Q: The target is the prolyl-tRNA editing protein ProX from Bacillota: MDDNEKKVYEVLEKLHIDYEKHDHPAVFTCREADIYTSGLKGVHTKNLFLRNRKGNSHYLVVMCEDKVLDVKSFGEIISEKNISFASPERMMKYLKLTPGSVSIFGIINDTEHSVMVYVDEDIMKEEFINSHPNVNTSTLVIKVSDMMRFLEESGNRYQTISLKIAQKP

The starting minibinder is: MTNPDKFFKTWGKQMSEEELKLQAKHLDEMLENGEDFNEDQKEFVEELRKIYPGYDDPKEVIKAVIKEL

The predicted pose of the binder on its target:
Amino acid sequence: MDDNEKKVYEVLEKLHIDYEKHDHPAVFTCREADIYTSGLKGVHTKNLFLRNRKGNSHYLVVMCEDKVLDVKSFGEIISEKNISFASPERMMKYLKLTPGSVSIFGIINDTEHSVMVYVDEDIMKEEFINSHPNVNTSTLVIKVSDMMRFLEESGNRYQTISLKIAQKP
Amino acid sequence: MTNPDKFFKTWGKQMSEEELKLQAKHLDEMLENGEDFNEDQKEFVEELRKIYPGYDDPKEVIKAVIKEL
Repeated sequence: MDDNEKKVYEVLEKLHIDYEKHDHPAVFTCREADIYTSGLKGVHTKNLFLRNRKGNSHYLVVMCEDKVLDVKSFGEIISEKNISFASPERMMKYLKLTPGSVSIFGIINDTEHSVMVYVDEDIMKEEFINSHPNVNTSTLVIKVSDMMRFLEESGNRYQTISLKIAQKP
Repeated sequence: MTNPDKFFKTWGKQMSEEELKLQAKHLDEMLENGEDFNEDQKEFVEELRKIYPGYDDPKEVIKAVIKEL
């Protein structure tokens, strides 16, 4: 079992968080993931790793999969003018994850608690969430209330936000 | 060809085609306004140039992405 995956289960079990574990072949895109996850209960999400212009602040945005993130609009919402996507190298540095495996549980690897987490308020309308356990070969189904408890216990700052839906294809 | 698979295994996994298009439009606006790219934005453009090798100018590759998507 991958060490990043193992850490997720250890944390969830320490917090007494129940989860359903669903193993599948490795998936590299949301479209591929949907093949194996479309029948699972819970909201499907995506995780975007962003930075400020200077590169000394990082943000993990957890949002409904069917929404499109407009980085300019996100920056306006959080009052930061120059938000951009962080590179795969920064993702590895701060979360110890590769693209395609990013999840909210990546903050387990953020030992300095420097990554700010933003949760789409539309996720809060759901009872369950689908999330990778830091690997792209499994999907967990967890109560949204338990995911929020995980965030509360993580030591990282977090908040819910209202995200605008981007209309442009 | 250099490595188009590298882009789709890295940067392309972070964002949908719609998000990629919005990112490209944002970078195009920055160039029109004379704004400098940070090192990650520069890497993004360089990885795109490997996919669209007929363009030497970052502005041209960015506009090609906007048009293709």

A: All structures and outcomes here are computed predictions, with nothing measured in a lab.

Q: In the first trial, is predicted binding enhanced by the binder substitutions p.Trp11Leu, p.Glu18Phe and p.Glu19Ile? Trp11 rests on target Ala86, Ser87 and Pro88, Glu18 on target Val68 and Pro169, and Glu19 forms a salt bridge with target Lys46.

A: No, predicted binding is greatly diminished. No reliable pose emerges, so the cause is unclear, though isoleucine cannot keep that salt bridge. The starting design remains the running best.

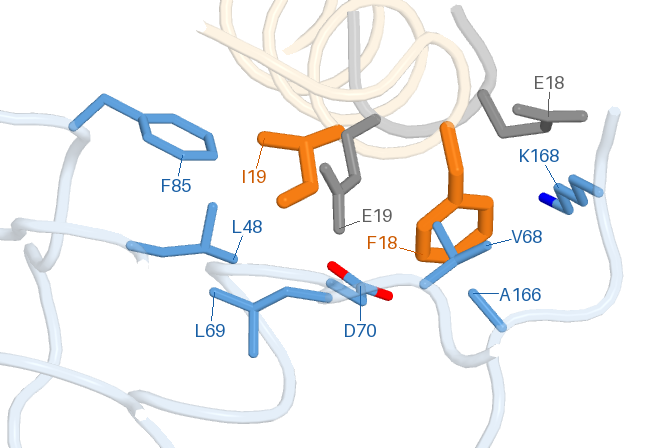
Substitutions p.Glu19Ile and p.Glu18Phe are overlaid on the earlier pose near target Val68, Leu69 and Phe85, with old side chains gray, new ones orange and target residues blue. Throughout, dashed lines are the polar contacts of just the one model drawn; the text goes by what most predictions agree on, which may be fewer bonds.

Q: Do p.Lys21Phe, p.Glu35Leu, p.Glu39Trp and p.Asp40Lys improve complementarity? Lys21 meets target Pro169, Glu35 grazes target Asn82, and Glu39 and Asp40 both pair with target Arg51 and Arg90.

A: No, predicted binding worsens sharply, with no dependable pose. Replacing both acids, one with a positive charge, probably suits those arginines poorly.

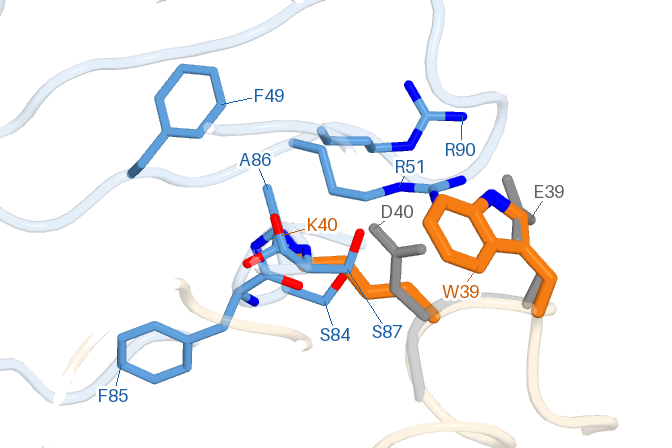
Substitutions p.Asp40Lys and p.Glu39Trp are overlaid on the earlier pose near target Arg51 and Arg90.

Q: Say what p.Glu19Met, p.Phe37Asp and p.Gln41Ser do to the interaction. Glu19 bonds to target Lys46 and the Leu69 backbone, Phe37 brushes target Arg53, and Gln41 lies against target Ser84.

A: They loosen the modelled interaction. Met19 nestles among target Leu48, Val68, Leu69 and Phe85, and Asp37 pairs with target Arg53. These gains apparently do not repay the lost polar bonds at binder positions 19 and 36 and the fainter contact at 41.

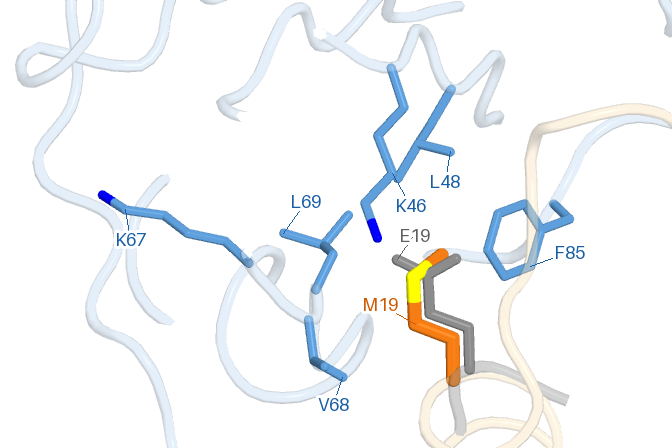
Substitution p.Glu19Met is shown with target Lys46, Leu48, Leu69 and Phe85.

Q: Would p.Leu22Val, p.Glu39Leu and p.Glu43Asp tighten or loosen the grip? Leu22 touches target Asp70, Glu39 pairs with target Arg51 and Arg90, and Glu43 sits near the like-charged target Glu89.

A: Loosen it, the prediction says. Leu39 finds no lasting partner, while Val22 and Asp43 only skim the surface. The lost salt bridges may be the main cost.

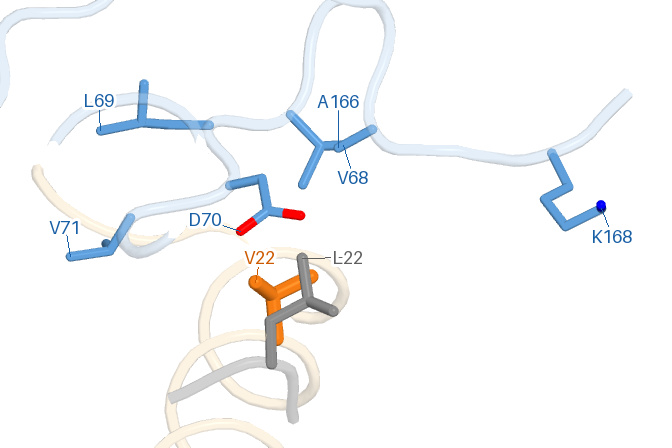
Substitution p.Leu22Val is shown with target Val68, Leu69, Asp70 and Val71.

Q: Do p.Met15Leu, p.Glu35Asn, p.Asp36Arg and p.Gln41Asn make the binder stick better? The old residues touch target Phe85, Asn82 (faintly), Arg53 and Ser84, respectively.

A: No, they make predicted binding much worse. Leu15 still meets target Phe85, but Arg36 loses the backbone hydrogen bond to target Arg53, and Asn41 hardly reaches target Ser84. Repulsion between the arginines may contribute.

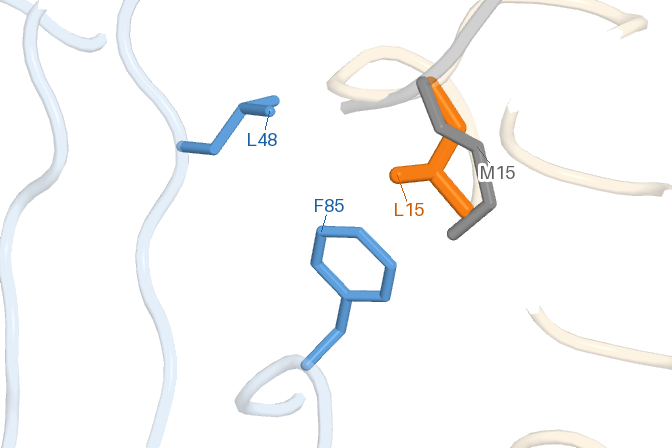
Substitution p.Met15Leu is shown with target Leu48 and Phe85.

Q: What happens when the binder carries p.Lys9Arg, p.Trp11Met, p.Gln14Glu and p.Glu19Asp? Lys9 grazes target Pro99, Trp11 covers target Ala86 to Pro88, Gln14 contacts target Ala86 and Met91, and Glu19 pairs with target Lys46.

A: Predicted binding improves, and this becomes the running best. Arg9 lies on target Phe28 and pairs with target Glu32, while Glu14 hydrogen-bonds to the side chain and backbone of target Asn47. Met11 keeps target Pro88, and Asp19 keeps the salt bridge. The new polar bonds plausibly help, but no substitution is tested alone.

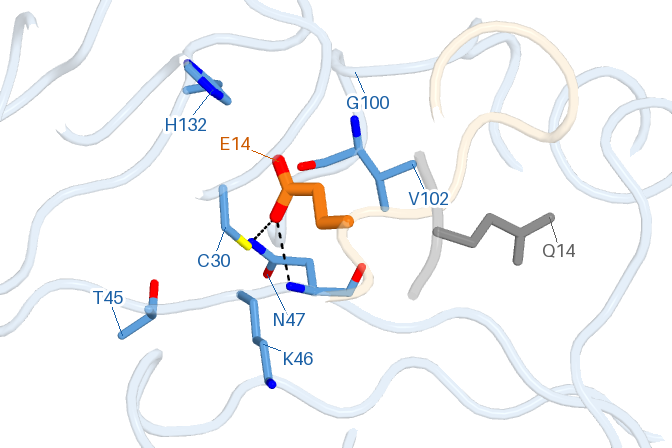
Substitution p.Gln14Glu is shown with target Lys46, Asn47 and His132.

Q: Is binding enhanced by p.Lys13Trp, p.Glu35His and p.Asp40Tyr? Lys13 contacts target Phe85 and Ala86, Glu35 brushes target Asn82, and Asp40 bridges target Arg51 and Arg90.

A: No, it is predicted to fall steeply, and the pose is uncertain. Tyrosine lacks the charge for those arginines, and either large ring might crowd the interface.

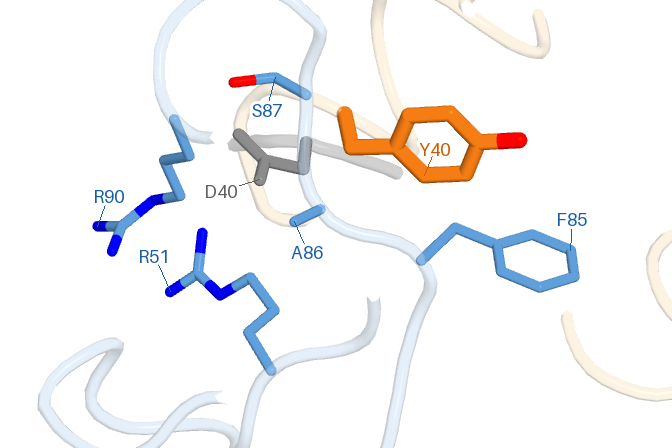
Substitution p.Asp40Tyr is shown with target Arg51, Ser87 and Arg90.

Q: Do p.Ser16Gln and p.Asn38Trp improve the fit? Ser16 just reaches target Lys46, while Asn38 leans on target Arg51 and hydrogen-bonds to target Ser84.

A: No, computed binding worsens greatly. Gln16 bonds to target Lys46 and Glu65, and Trp38 spreads across target Arg51 to Arg53 and Asn82 to Ser84. However, binder Asp19, Leu22 and His26 lose packing, suggesting that the added bulk shifts their helix.

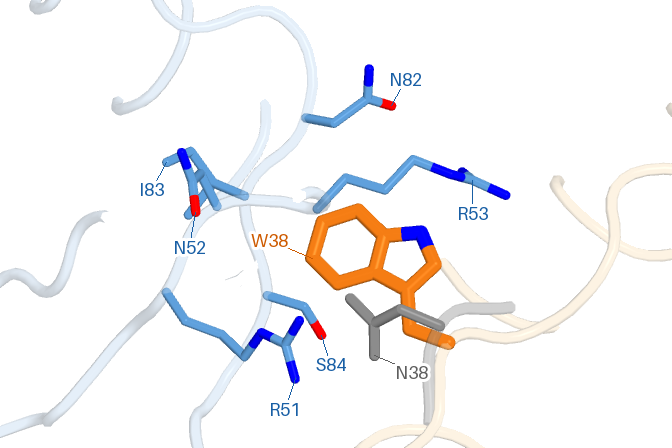
Substitution p.Asn38Trp is shown with target Arg51, Arg53, Asn82 and Ser84.

Q: Say what p.Arg9Phe, p.Thr10Val, p.Glu39Trp and p.Glu43Gln do. Arg9 engages target Phe28 and Glu32, Thr10 skims target Pro88 and Pro99, Glu39 pairs with target Arg51 and Arg90, and Glu43 neighbours target Glu89.

A: They loosen the predicted interaction severely, leaving no trustworthy pose. Losing salt bridges in separate patches probably outweighs any relief of repulsion at binder position 43.

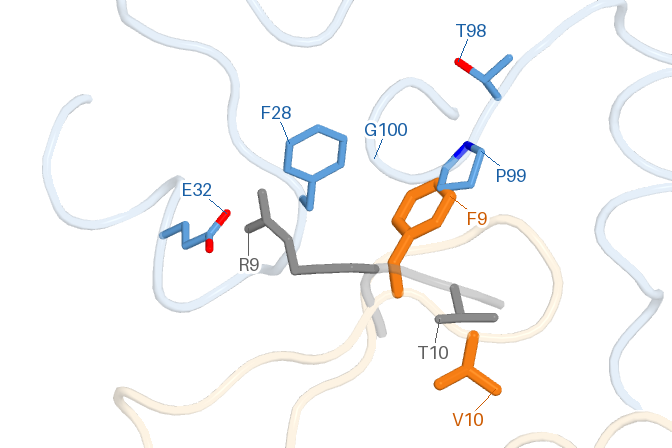
Substitutions p.Arg9Phe and p.Thr10Val are overlaid on the earlier pose near target Phe28, Glu32 and Pro99.

Q: Would p.Glu14Lys, p.Glu18His and p.Glu39Gln tighten or loosen the grip? Glu14 bonds to target Asn47, Glu18 touches target Val68, Lys168 and Pro169, and Glu39 holds the target's arginine pair.

A: They are expected to loosen it greatly. The binder cannot be placed reliably, but removing these acids likely weakens attraction to the target's basic residues.

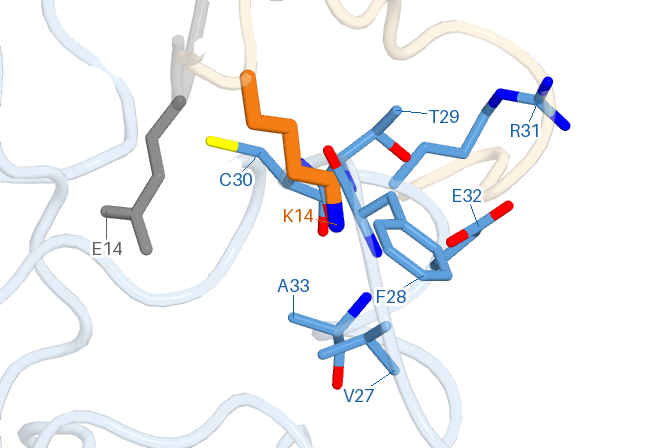
Substitution p.Glu14Lys is overlaid on the earlier pose near target Phe28, Cys30 and Arg31.

Q: Does the binder stick better with p.Met11Ile, p.Glu14Trp and p.Gln41Tyr? The current residues contact target Pro88, Asn47 and Ser84, respectively.

A: No, predicted binding is far worse. With no settled pose, I can only infer that tryptophan is a poor replacement for the hydrogen-bonding Glu14.

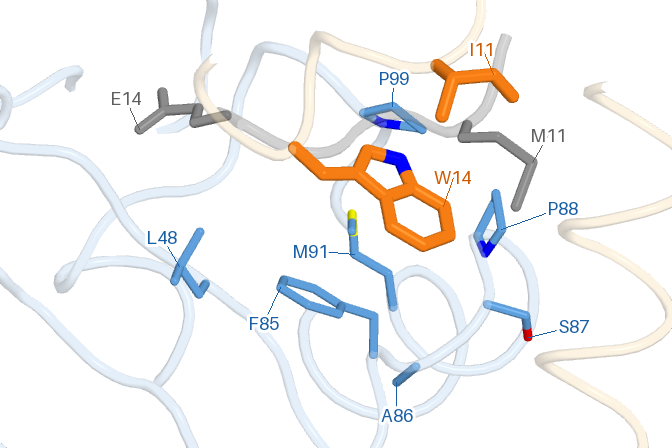
Substitutions p.Glu14Trp and p.Met11Ile are shown with target Phe85, Pro88 and Met91.

Q: What happens with p.Lys13Asn and p.Asn38Val? Lys13 touches target Phe85 and bonds to the target's Ala86 backbone, while Asn38 contacts target Arg51 and Ser84.

A: Binding is predicted to improve, giving a new running best. Asn13 fits against target Leu48, Phe85 and Met91 and hydrogen-bonds to the target's Phe49 backbone. Val38 rests on target Arg51 and Arg53. Binder Glu14 adds a backbone-to-backbone bond with target Asn47, so its loop may sit more snugly.

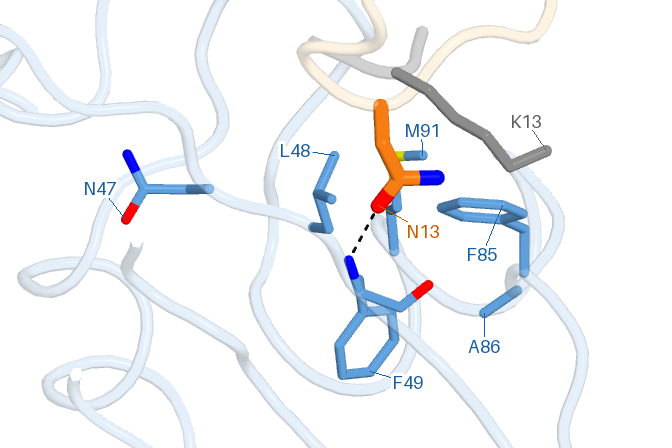
Substitution p.Lys13Asn is shown with target Leu48, Phe49, Phe85 and Met91.

Q: Is binding enhanced by p.Phe8Ala and p.Asp40Leu? Phe8 lies on target Thr29, and Asp40 bonds to target Arg51, Arg90 and Ser87.

A: No, modelled binding is much diminished. Ala8 scarcely reaches target Thr29, and Leu40 moves to target Arg53 and Asn82. Binder Glu43 takes over the salt bridges that Glu39 loses, suggesting that this helix slips.

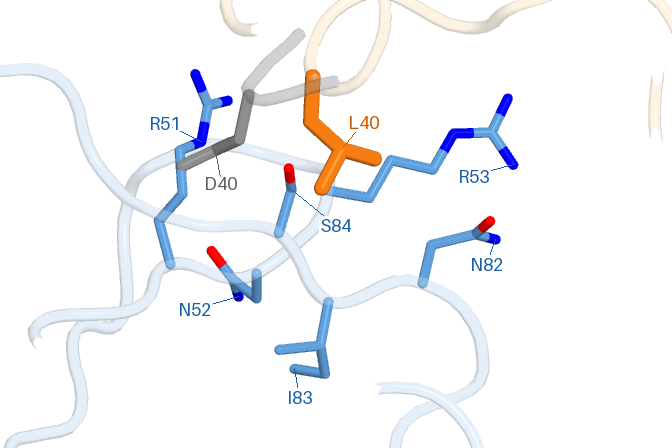
Substitution p.Asp40Leu is shown near target Arg51, Arg53 and Asn82, with the old binder overlaid on the new pose.

Q: Do p.Glu18Asp, p.Glu29Arg and p.Gln41Met improve complementarity? Glu18 touches target Val68, Glu29 pairs with target Lys72, and Gln41 meets target Ser84.

A: No, predicted binding worsens substantially. Asp18 adds contact with target Lys168 and Pro169, but Arg29 has no stable partner and Met41 makes only glancing contact. Binder Glu39 also loses its salt bridges, so weaker charge pairing is a likely cause.

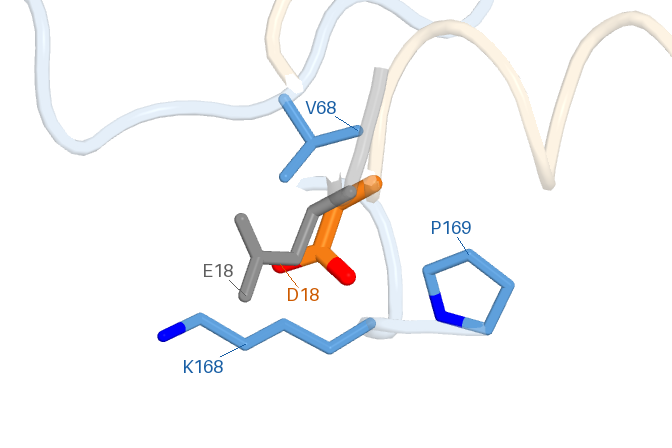
Substitution p.Glu18Asp is shown with target Val68, Lys168 and Pro169.

Q: Say what p.Arg9Lys, p.Asn13Lys, p.Glu14Gln and p.Asp19Glu do. The current residues bond to target Glu32, Phe49, Asn47 and Lys46, respectively.

A: These reversions greatly loosen the computed interaction. Glu19 keeps its salt bridge and Gln14 a bond to the target's Asn47 backbone, but both lysines nearly lose touch with the target. That points toward binder positions 9, 13 and 14 as a group.

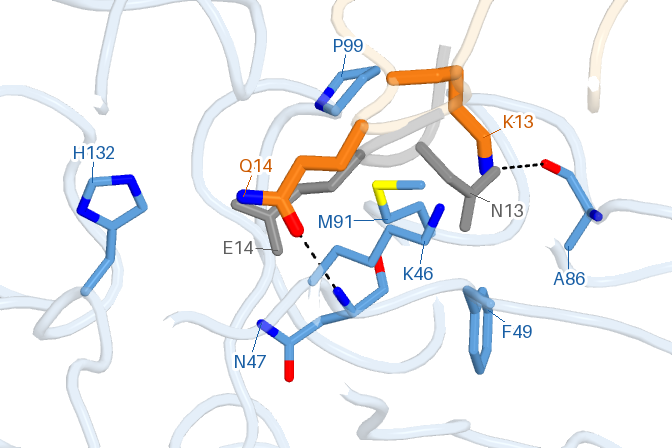
Substitutions p.Asn13Lys and p.Glu14Gln are shown with target Lys46, Asn47 and Phe49.

Q: Would p.Arg9Met, p.Gly12Ser and p.Asp40Glu tighten or loosen the grip? Arg9 engages target Phe28 and Glu32, Gly12 brushes target Met91, Pro99 and Gly100, and Asp40 bonds to target Arg51, Arg90 and Ser87.

A: Loosen it considerably, by prediction. Glu40 preserves those bonds, while Met9 keeps target Phe28 but loses the salt bridge. Binder Glu14 also packs less against target Asn47, perhaps because the loop needs glycine's flexibility. The contacts only partly explain so large a drop.

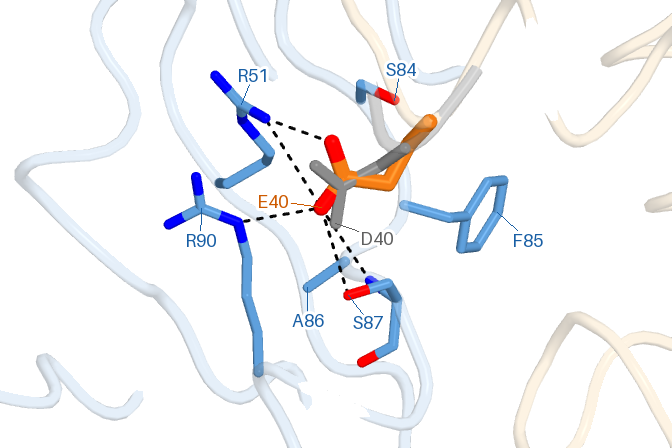
Substitution p.Asp40Glu is shown with target Arg51, Ser87 and Arg90.

Q: Do p.Asp5Glu, p.Gln23Asn and p.Val38Asn make the binder stick better? Asp5 pairs with target Arg31, Gln23 touches target Phe85, and Val38 rests on target Arg51 and Arg53.

A: Yes, predicted binding improves, making this the running best. Asn38 regains its hydrogen bond to target Ser84, Asn23 stays on target Phe85, and binder Glu18 pairs with target Lys168. Together these may outweigh the salt bridge that Glu5 gives up.

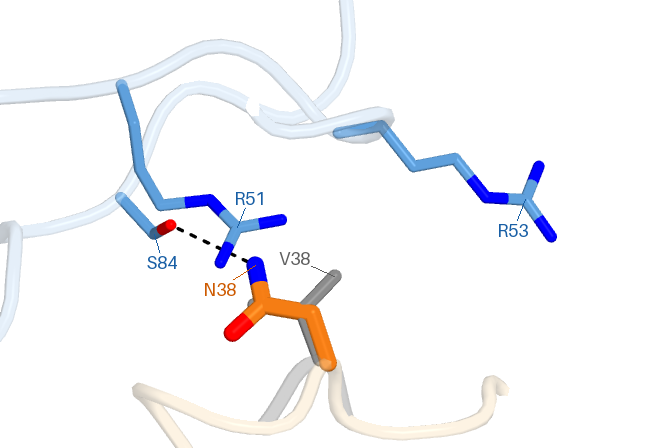
Substitution p.Val38Asn is shown with target Arg51, Arg53 and Ser84.

Q: What happens with p.Asp19Leu, p.Lys25His and p.Glu35Met? Asp19 bonds to target Lys46 and Leu69, Lys25 has no regular partner, and Glu35 grazes target Asn82.

A: Predicted binding deteriorates sharply. Leu19 settles among target Leu48, Val68, Leu69 and Phe85 but loses the polar bonds, and binder Glu14, Leu22 and His26 lose packing. Despite new salt bridges elsewhere, hydrophobic contact again seems a poor trade for this acid.

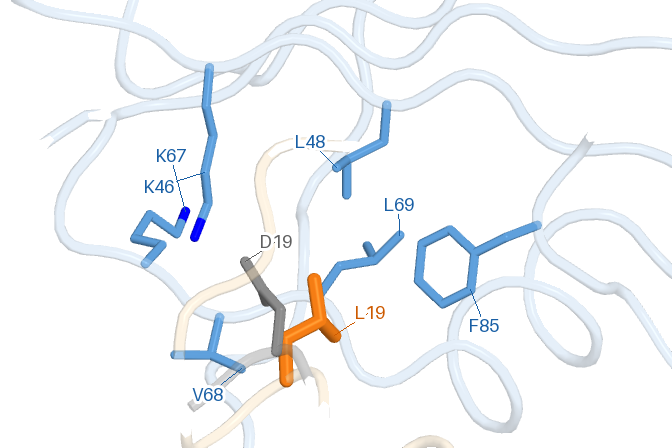
Substitution p.Asp19Leu is shown with target Lys46, Leu48, Leu69 and Phe85.

Q: Which design is best overall?

A: It carries p.Asp5Glu, p.Lys9Arg, p.Trp11Met, p.Lys13Asn, p.Gln14Glu, p.Glu19Asp and p.Gln23Asn. It is predicted to bind far better than the start, with a confidently modelled interface: MTNPEKFFRTMGNEMSEEDLKLNAKHLDEMLENGEDFNEDQKEFVEELRKIYPGYDDPKEVIKAVIKEL

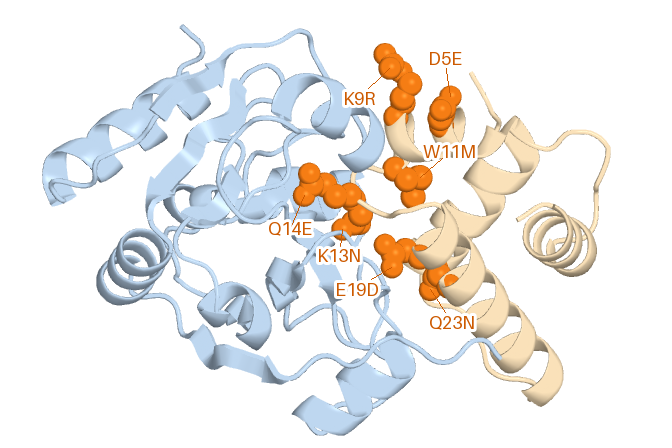
The whole complex is shown with the target pale blue, the binder pale orange and side chains that differ from the start as orange spheres.

Q: What does this target want from a binder?

A: The predictions favor acids at binder positions 39 and 40, facing target Arg51 and Arg90, preferably with aspartate at 40. They also favor an acid at 19 for target Lys46 and the Leu69 backbone. In the binder's loops, Asn13 and Glu14 supply hydrogen bonds to target Phe49, Ala86 and Asn47, while position 38 suits a compact residue, asparagine or valine. Binder Arg9 against target Phe28, Leu22 against target Val68 and Asp70, and Gln41 against target Ser84 appear worth keeping.

Because substitutions come in groups, each preference is an inference. Overall, the predictions argue against trading the salt-bridging acids for hydrophobic or positive side chains, and against putting large aromatics in the contact loops, even where they touch more of the target.